# Substitutions in a nanobody against Bacillus subtilis YaaT

The target was the PSP1 C-terminal domain of stage 0 sporulation protein YaaT from Bacillus subtilis: RKVIRVADDRDLLIVEENKQEALSAFDICQKKVIEHGLDMKLVDVEFTFDRNKVIFYFTADGRVDFRELVKDLASIFKTRIELRQI

The starting nanobody, numbered sequentially along its chain, was: EVQLVESGGGLVQAGGSLRLFCAASGFTVSNAWMAWLRQAPGKRREWVATISSDGRIAYADSVKDRFTISRDNAKNTVSLQMNSLKPEDTAIYFCARRDRPGKTSGEDAYAYWGQGTQVTVSS

This is the structural model for those sequences.
Amino acid sequence: RKVIRVADDRDLLIVEENKQEALSAFDICQKKVIEHGLDMKLVDVEFTFDRNKVIFYFTADGRVDFRELVKDLASIFKTRIELRQI
Amino acid sequence: EVQLVESGGGLVQAGGSLRLFCAASGFTVSNAWMAWLRQAPGKRREWVATISSDGRIAYADSVKDRFTISRDNAKNTVSLQMNSLKPEDTAIYFCARRDRPGKTSGEDAYAYWGQGTQVTVSS
């Protein structure tokens, strides 16, 4: 009989690492928002399913020029950055 | 007239501490975004710490856990406590005010600057 492989502790570690990456990304972006003095409130962070993009959800009253913020975030995360106003 | 005057700089050995003060006049510091920046010889000004009008605080990674920004609304001052100083902290330290709302970023976003106070950390 072939032994069917079940999920192991490594699978659970990967899930926890993904959660910690999202929490870390939130904190990094919040710090950069304050550093840049931008009048926006970060709400949530999401890595896309293919993990080639990070989406930062924010609220603001009106338009915010976040071009410099995006450059900083792209340099830090080495991936595509999207800021999405909700 | 808006004025910012820094003080508290000096010469200190590595591992030591200094506290910088920024006395503000012509506005109330609790209504503004206040920051400390520094400029080492031959380098661009670098952001150090910010305290927002609503009390949010952030630090550059190079100074996190060693420096503490605070404000005293009764005295209309902002302070920077600098502990565990390193030679690479040697710079002129500037207090700056950012206009509100903060819809742009970069050094041009600071409309008012003090003259700076020199901090020198010897090894």

All structures described here, and all gains, losses and neutral effects, were computed rather than measured.

1. According to the structural model, Thr104→Tyr + Ala109→Gly in the nanobody's CDR3 left binding essentially unaffected. Neither this mutant nor the starting design could be placed reliably on the target, so there were no contacts to compare. The starting design remained the baseline.

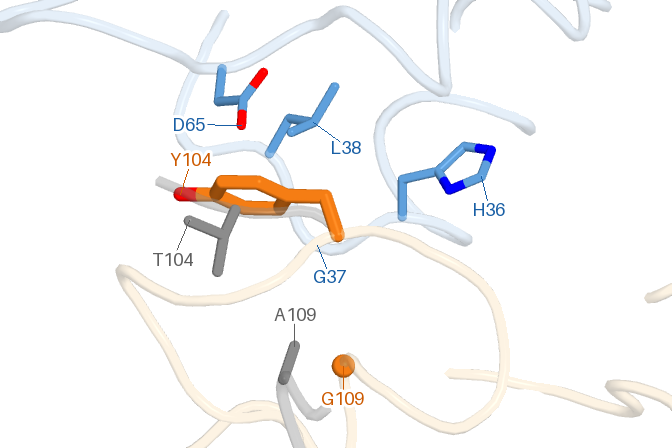
Thr104→Tyr + Ala109→Gly, with old side chains in gray, new ones in orange, and target His36, Gly37, Leu38 and Asp65 in blue. In every panel, a dashed line is a polar contact in that particular model; some don't hold up in repeat predictions, and the text doesn't count them.

2. For binding to the target, Ser105→Lys was predicted to be neutral. Exchanging a small hydroxyl side chain in CDR3 for a long, positively charged one left the nanobody's position on the target unresolved, and the substitution was dropped.

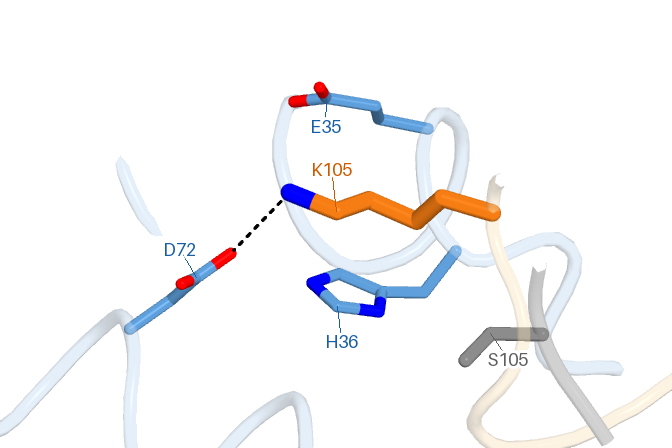
Ser105→Lys, with the old binder overlaid on the new pose and target Glu35, His36 and Asp72 drawn.

3. The Arg98→Ser mutant was expected to bind less avidly than the baseline. It lost both charge and bulk at the start of CDR3, but with neither version convincingly docked, the decline could not be traced to a contact. The baseline kept Arg98.

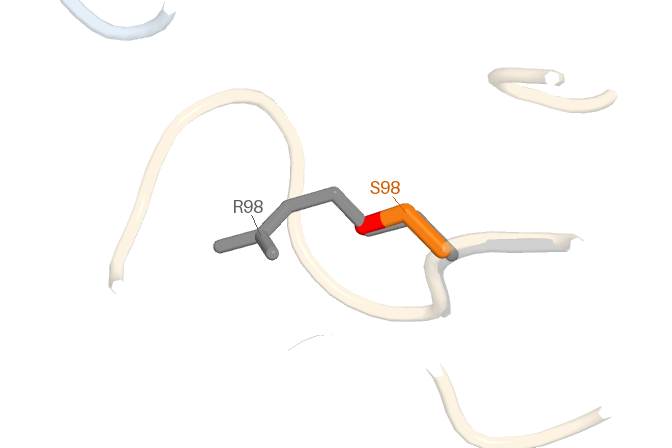
Arg98→Ser, with the old binder overlaid on the new pose.

4. The Trp33→Asn + Lys103→Leu substitutions spared predicted affinity. One replaced a large aromatic ring in CDR1 with a small amide, and the other made a charged CDR3 position hydrophobic. A dependable binding mode was still lacking, and the pair was not kept.

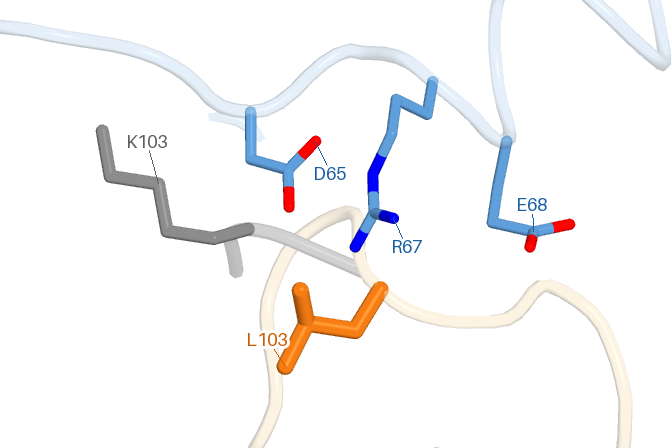
Lys103→Leu, with the old binder overlaid on the new pose and target Asp65, Arg67 and Glu68 drawn.

5. Relative to the baseline, Trp33→Asn + Arg98→Ile strengthened the modelled association, and this mutant became the baseline. The nanobody now had a defined site, around the end of a target helix and the loop that follows it. Its Asn33 lay against target Gly37 and hydrogen-bonded to that residue's backbone, while its Ile98 grazed target Ile34, Glu35, His36 and Gly37. Glycine leaves the main chain accessible, which may suit a short amide and a compact hydrophobic neighbor. Since serine at 98 had fared poorly, removing arginine was probably not sufficient, although this mutant alone could not divide the credit between its substitutions.

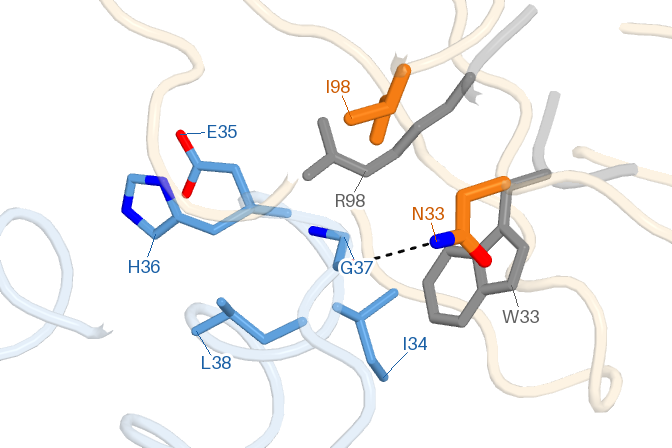
Trp33→Asn + Arg98→Ile, with target Ile34, Glu35, His36, Gly37 and Leu38.

6. Against the target, the Arg56→Val form was predicted to perform far worse than the baseline. In CDR2, Arg56 had rested on target Ile34 and hydrogen-bonded to the backbone of target Met40. Arginine can do both because it carries a polar tip on a long aliphatic stem. Valine has neither the reach nor a side-chain donor, which plausibly explained why the mutant could no longer be docked reliably. Arg56 stayed.

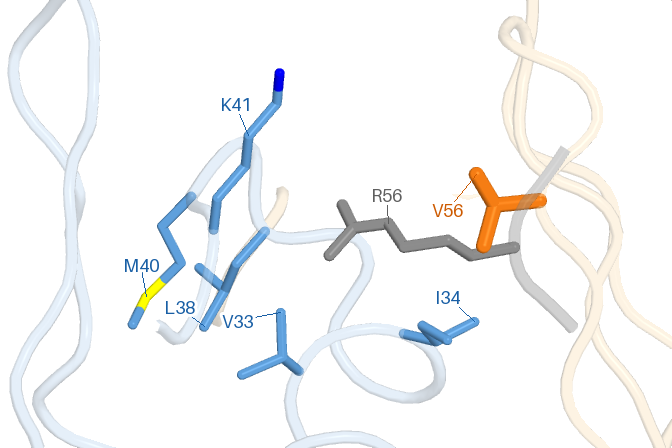
Arg56→Val, with target Val33, Ile34, Leu38, Met40 and Lys41.

7. According to the model, Thr28→Ser + Ser52→Ala left binding about the same. Neither position, in CDR1 and CDR2 respectively, touched the target consistently before or after. Elsewhere, the nanobody's Pro101 settled against target Gly37, while its Thr104 and Ser105 lost hydrogen bonds to target Glu68. These shifts may have offset each other, and the baseline was unchanged.

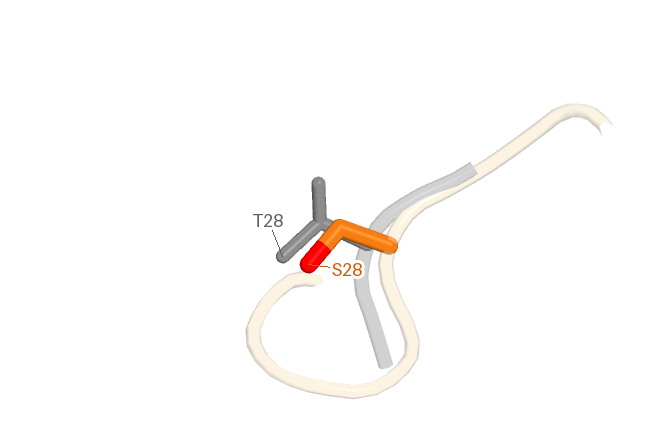
Thr28→Ser in close-up.

8. For binding to the target, Ala58→Tyr was predicted to be strongly detrimental. The methyl group of Ala58 in CDR2 had nestled against Lys31 and Ile34 on the target helix. With tyrosine there, the complex lost its well-defined arrangement, suggesting that this close approach left no room for an aromatic ring. Alanine was retained.

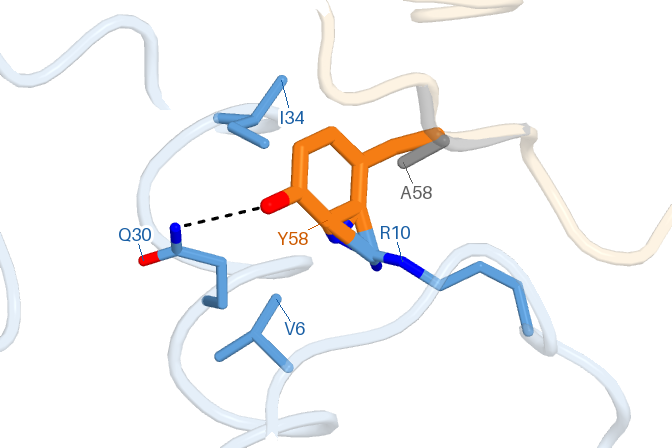
Ala58→Tyr, with the old binder overlaid on the new pose and target Val6, Arg10, Gln30 and Ile34 drawn.

9. The Thr28→Ser + Ala109→Gly mutant was expected to bind more avidly than the baseline, and both substitutions were carried forward. Neither site made a lasting contact with the target in either design, so contacts did not explain the gain. Each substitution removed a methyl group, perhaps altering the conformations open to CDR1 or CDR3. Each had also appeared in a neutral pair, and neither could be credited alone.

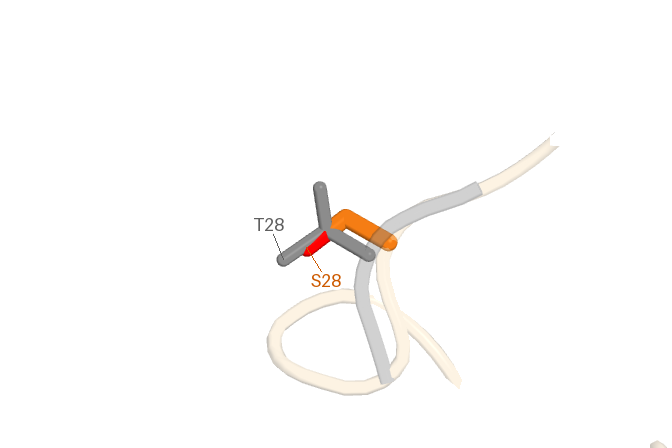
Thr28→Ser in close-up.

10. The Lys103→Leu + Glu107→Asp substitutions in CDR3 compromised predicted affinity. Lys103 had formed a salt bridge with target Asp65, while lying near the like charge of target Arg67. Leu103 only brushed those residues and target Glu68, and Asp107 brought a negative charge close to Glu68, whereas Glu107 had made no stable contact. The nanobody's Thr104 lost its packing on target His36, and the backbones of Thr104 and Ser105 let go of Glu68. In exchange, its Thr50 hydrogen-bonded to the backbone of target Glu35, and Ser105 bonded to His36 and leaned on Glu68. Charge repulsion may have unsettled the loop, and the pair was discarded.

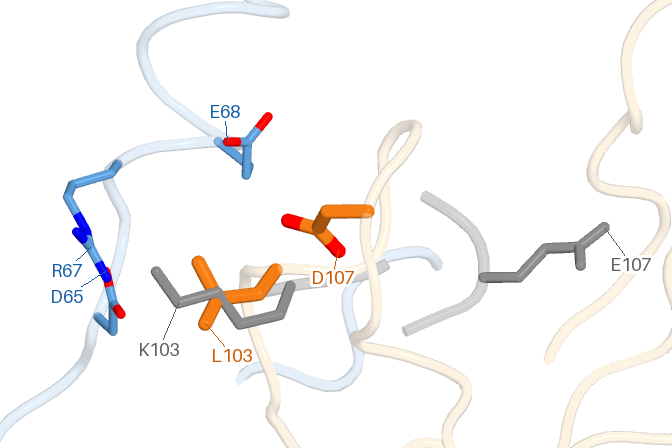
Lys103→Leu + Glu107→Asp, with target Asp65, Arg67 and Glu68.

11. Relative to the baseline, Ser52→Ala slightly strengthened the computed association. Neither serine nor alanine at this CDR2 position engaged the target steadily, so the small benefit of removing the hydroxyl had no evident source at the interface. Ala52 joined the baseline.

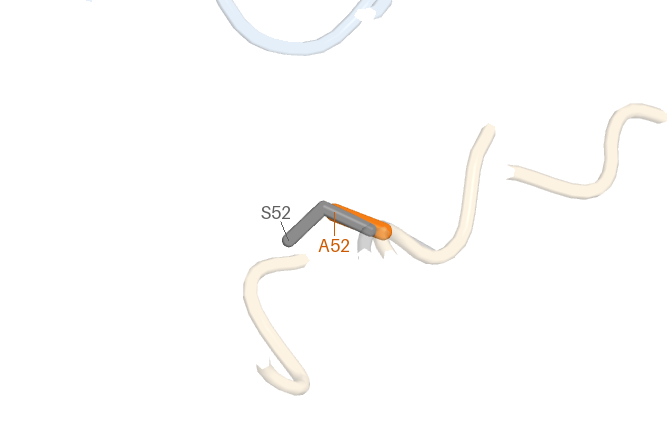
Ser52→Ala in close-up.

12. Against the target, the Lys103→Leu form was predicted to perform on a par with the baseline. Leucine gave up the salt bridge to target Asp65, but it also removed the positive charge beside target Arg67 and packed against target Glu68, apparently an even trade. This pointed to Glu107→Asp, alone or in combination, as the likelier liability in mutant 10. The baseline kept Lys103.

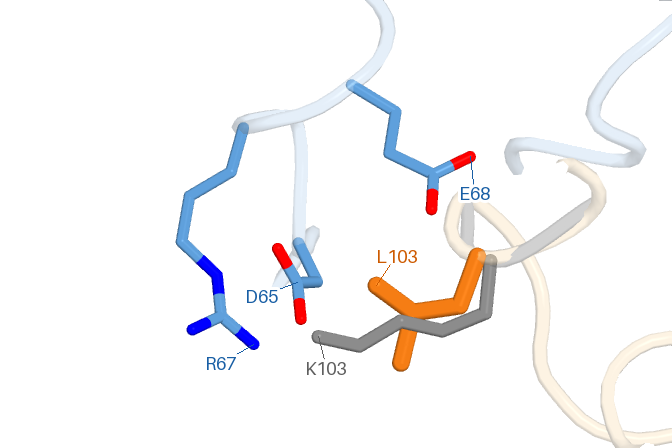
Lys103→Leu, with target Asp65, Arg67 and Glu68.

13. According to the model, the reversion Asn33→Trp left binding essentially unaffected. The hydrogen bond to the backbone of target Gly37 gave way to broad packing over target Ile34, Gly37, Leu38 and Asp39. The nanobody's Ile98 also closed onto Gly37, and its Thr104 gained a hydrogen bond to the backbone of target Glu35. Asn33 stayed, but the tolerance of tryptophan suggested that Arg98→Ile had been the more important substitution in mutant 5.

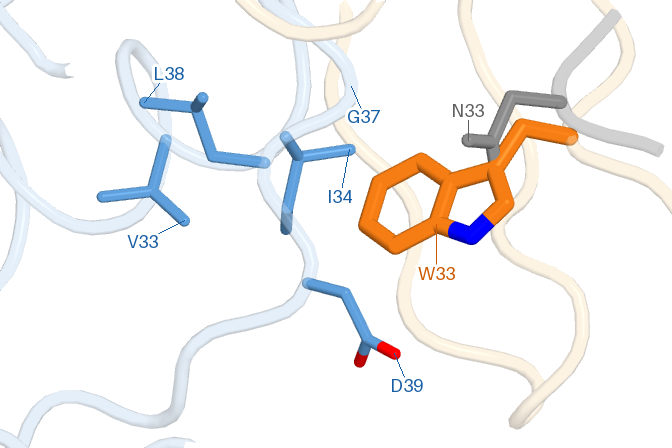
Asn33→Trp, with target Val33, Ile34, Gly37, Leu38 and Asp39.

14. For binding to the target, Asn33→Thr + Gly102→Leu was predicted to be detrimental. In the baseline, Asn33 held the backbone of target Gly37, and Gly102 in CDR3 made a main-chain hydrogen bond with the backbone of target His36. The mutant docked differently: Thr33 touched target Ser24 and hydrogen-bonded to target Asp27, while Leu102 lay on target Gln20 and bonded through its backbone to target Glu21. A side chain at 102 may have obstructed the original close fit, but neither substitution was tested alone. Both were dropped.

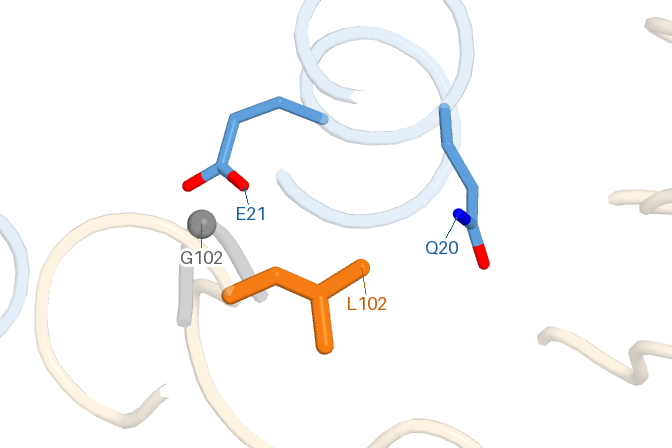
Gly102→Leu, with the old binder overlaid on the new pose and target Gln20 and Glu21 drawn.

15. The Met34→Ile mutant was expected to bind more avidly than the baseline, and replaced it. This CDR1 residue of the nanobody had no persistent contact with the target in either form. However, the nanobody's Ile98 now pressed on target Gly37, and its Thr104 hydrogen-bonded to the backbone of target Glu35. Position 34 usually points into the core of a nanobody, so a stiffer, branched side chain may have helped indirectly by adjusting how the loops sat.

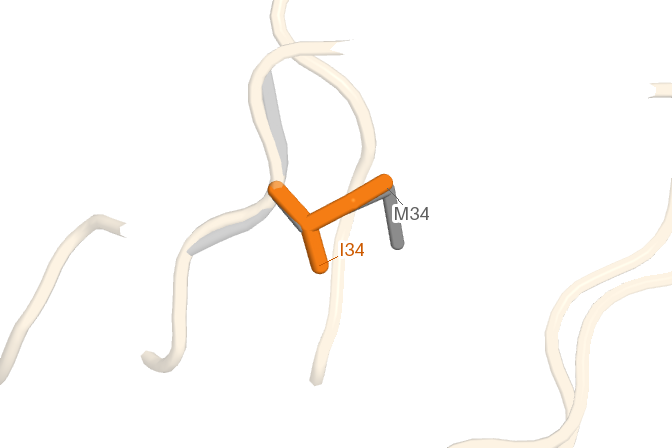
The nanobody's Met34→Ile in close-up.

16. The Ile57→Thr substitution in CDR2 spared predicted affinity. Both side chains only skimmed target Ile34, which probably explained the tolerance for a more polar residue. The nanobody's Asn33 gained packing on target Gly37, its Arg56 a hydrogen bond to target Gln30, and its Tyr59 backbone another to target Lys31, while its Thr104 lost the bond to target Glu35. The added contacts brought no net benefit, and Ile57 remained.

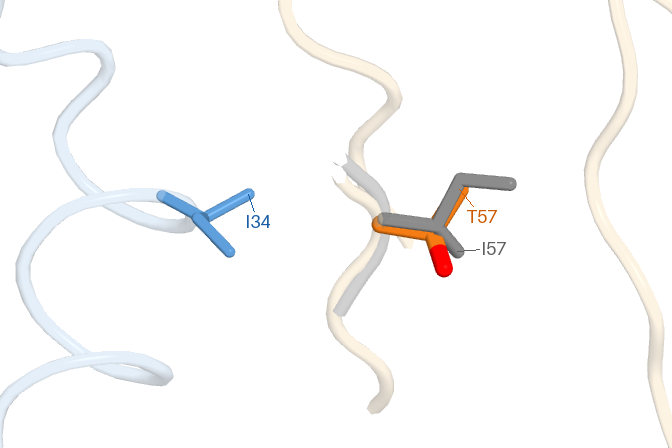
Ile57→Thr, with target Ile34.

17. Relative to the baseline, Ile98→Tyr greatly weakened the modelled association. The nanobody's Ile98 had fitted against target Gly37, whereas the tyrosine mutant had no trustworthy placement. Together with the results for arginine and serine, this suggested a need for a medium-sized nonpolar side chain, with serine too small and polar, arginine too long and charged, and tyrosine too bulky. Ile98 was kept.

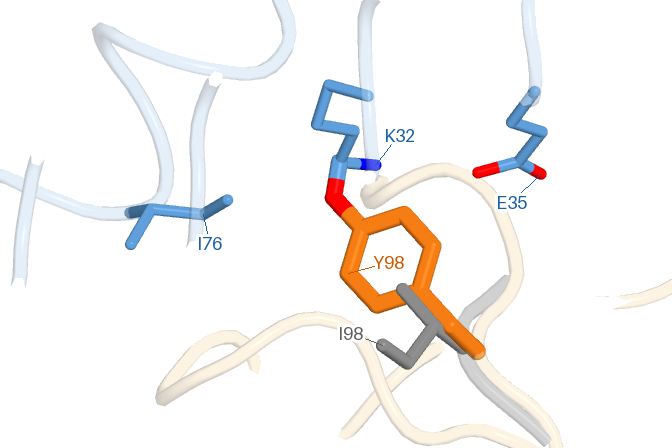
Ile98→Tyr, with the old binder overlaid on the new pose and target Lys32, Glu35 and Ile76 drawn.

18. Against the target, the Ile57→Leu + Pro101→Ile form was predicted to perform far worse than the baseline, and was rejected. Ile57 in CDR2 had lightly touched target Ile34, and Pro101 in CDR3 had sat against target Leu38, but the mutant lacked a clear binding mode. Since position 57 had tolerated threonine, loss of the proline ring and its restraint on the loop was the likelier cause, though the pair did not establish this.

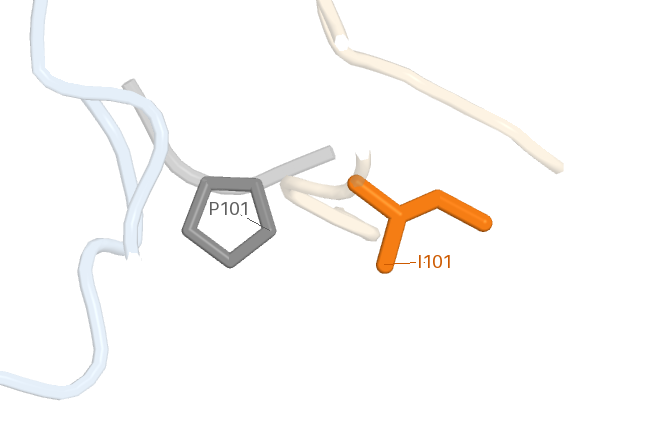
Pro101→Ile, with the old binder overlaid on the new pose.

19. According to the model, Lys103→Leu, now made in the baseline carrying Met34→Ile, left binding about the same. Leucine again exchanged the salt bridge to target Asp65, and the like-charge approach to target Arg67, for packing on target Glu68. The nanobody's Ile98 gained contact with target His36, while its Thr104 lost the hydrogen bond to the backbone of target Glu35. The salt bridge thus appeared replaceable, but with nothing gained, Lys103 stayed.

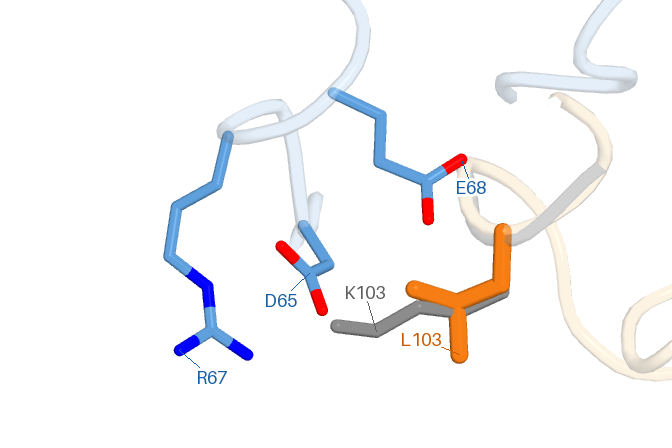
Lys103→Leu, with target Asp65, Arg67 and Glu68.

The best design overall was mutant 15, which carried Thr28→Ser + Trp33→Asn + Met34→Ile + Ser52→Ala + Arg98→Ile + Ala109→Gly. It was predicted to bind far better than the starting nanobody, and its interface was modelled with moderate confidence.

Its sequence was: EVQLVESGGGLVQAGGSLRLFCAASGFSVSNANIAWLRQAPGKRREWVATIASDGRIAYADSVKDRFTISRDNAKNTVSLQMNSLKPEDTAIYFCARIDRPGKTSGEDGYAYWGQGTQVTVSS

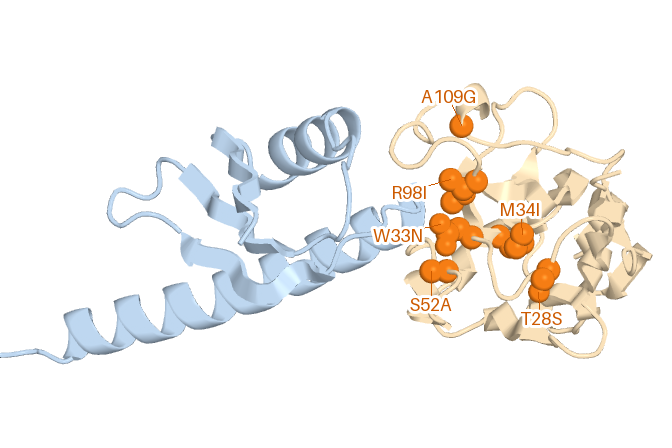
The final complex, with the target in pale blue, the binder in pale orange, and side chains that differ from the start as orange spheres.

The predictions favored a binder that covered the target helix from Lys31 to His36, followed the loop through Gly37 and Met40, and reached across to Asp65 and Glu68. On the helix, the nanobody's Thr50, Arg56 and Ala58 gathered around target Ile34, and framework Trp47 lay against target Glu35. Position 56 appeared to need a long hydrogen-bond donor, and position 58 a small side chain. Over target Gly37, the models preferred a medium-sized aliphatic residue at nanobody position 98, and accepted either asparagine's hydrogen bond or tryptophan's packing at 33.

Further along CDR3, the favored arrangement set Pro101 on target Leu38 and the Gly102 backbone against target His36. The small hydroxyl residues Thr104 and Ser105 hydrogen-bonded to target Glu68, with Thr104 also holding target Glu35 and His36. Position 103 could be lysine or leucine, and modest substitutions away from the contact surface, such as Met34→Ile, added predicted affinity. The predictions argued against tyrosine at 58 or 98 and against shortening Arg56 to valine. Less certainly, because the evidence came from paired substitutions, they also discouraged replacing Pro101 or Gly102 with bulky residues or bringing a negative charge close to target Glu68.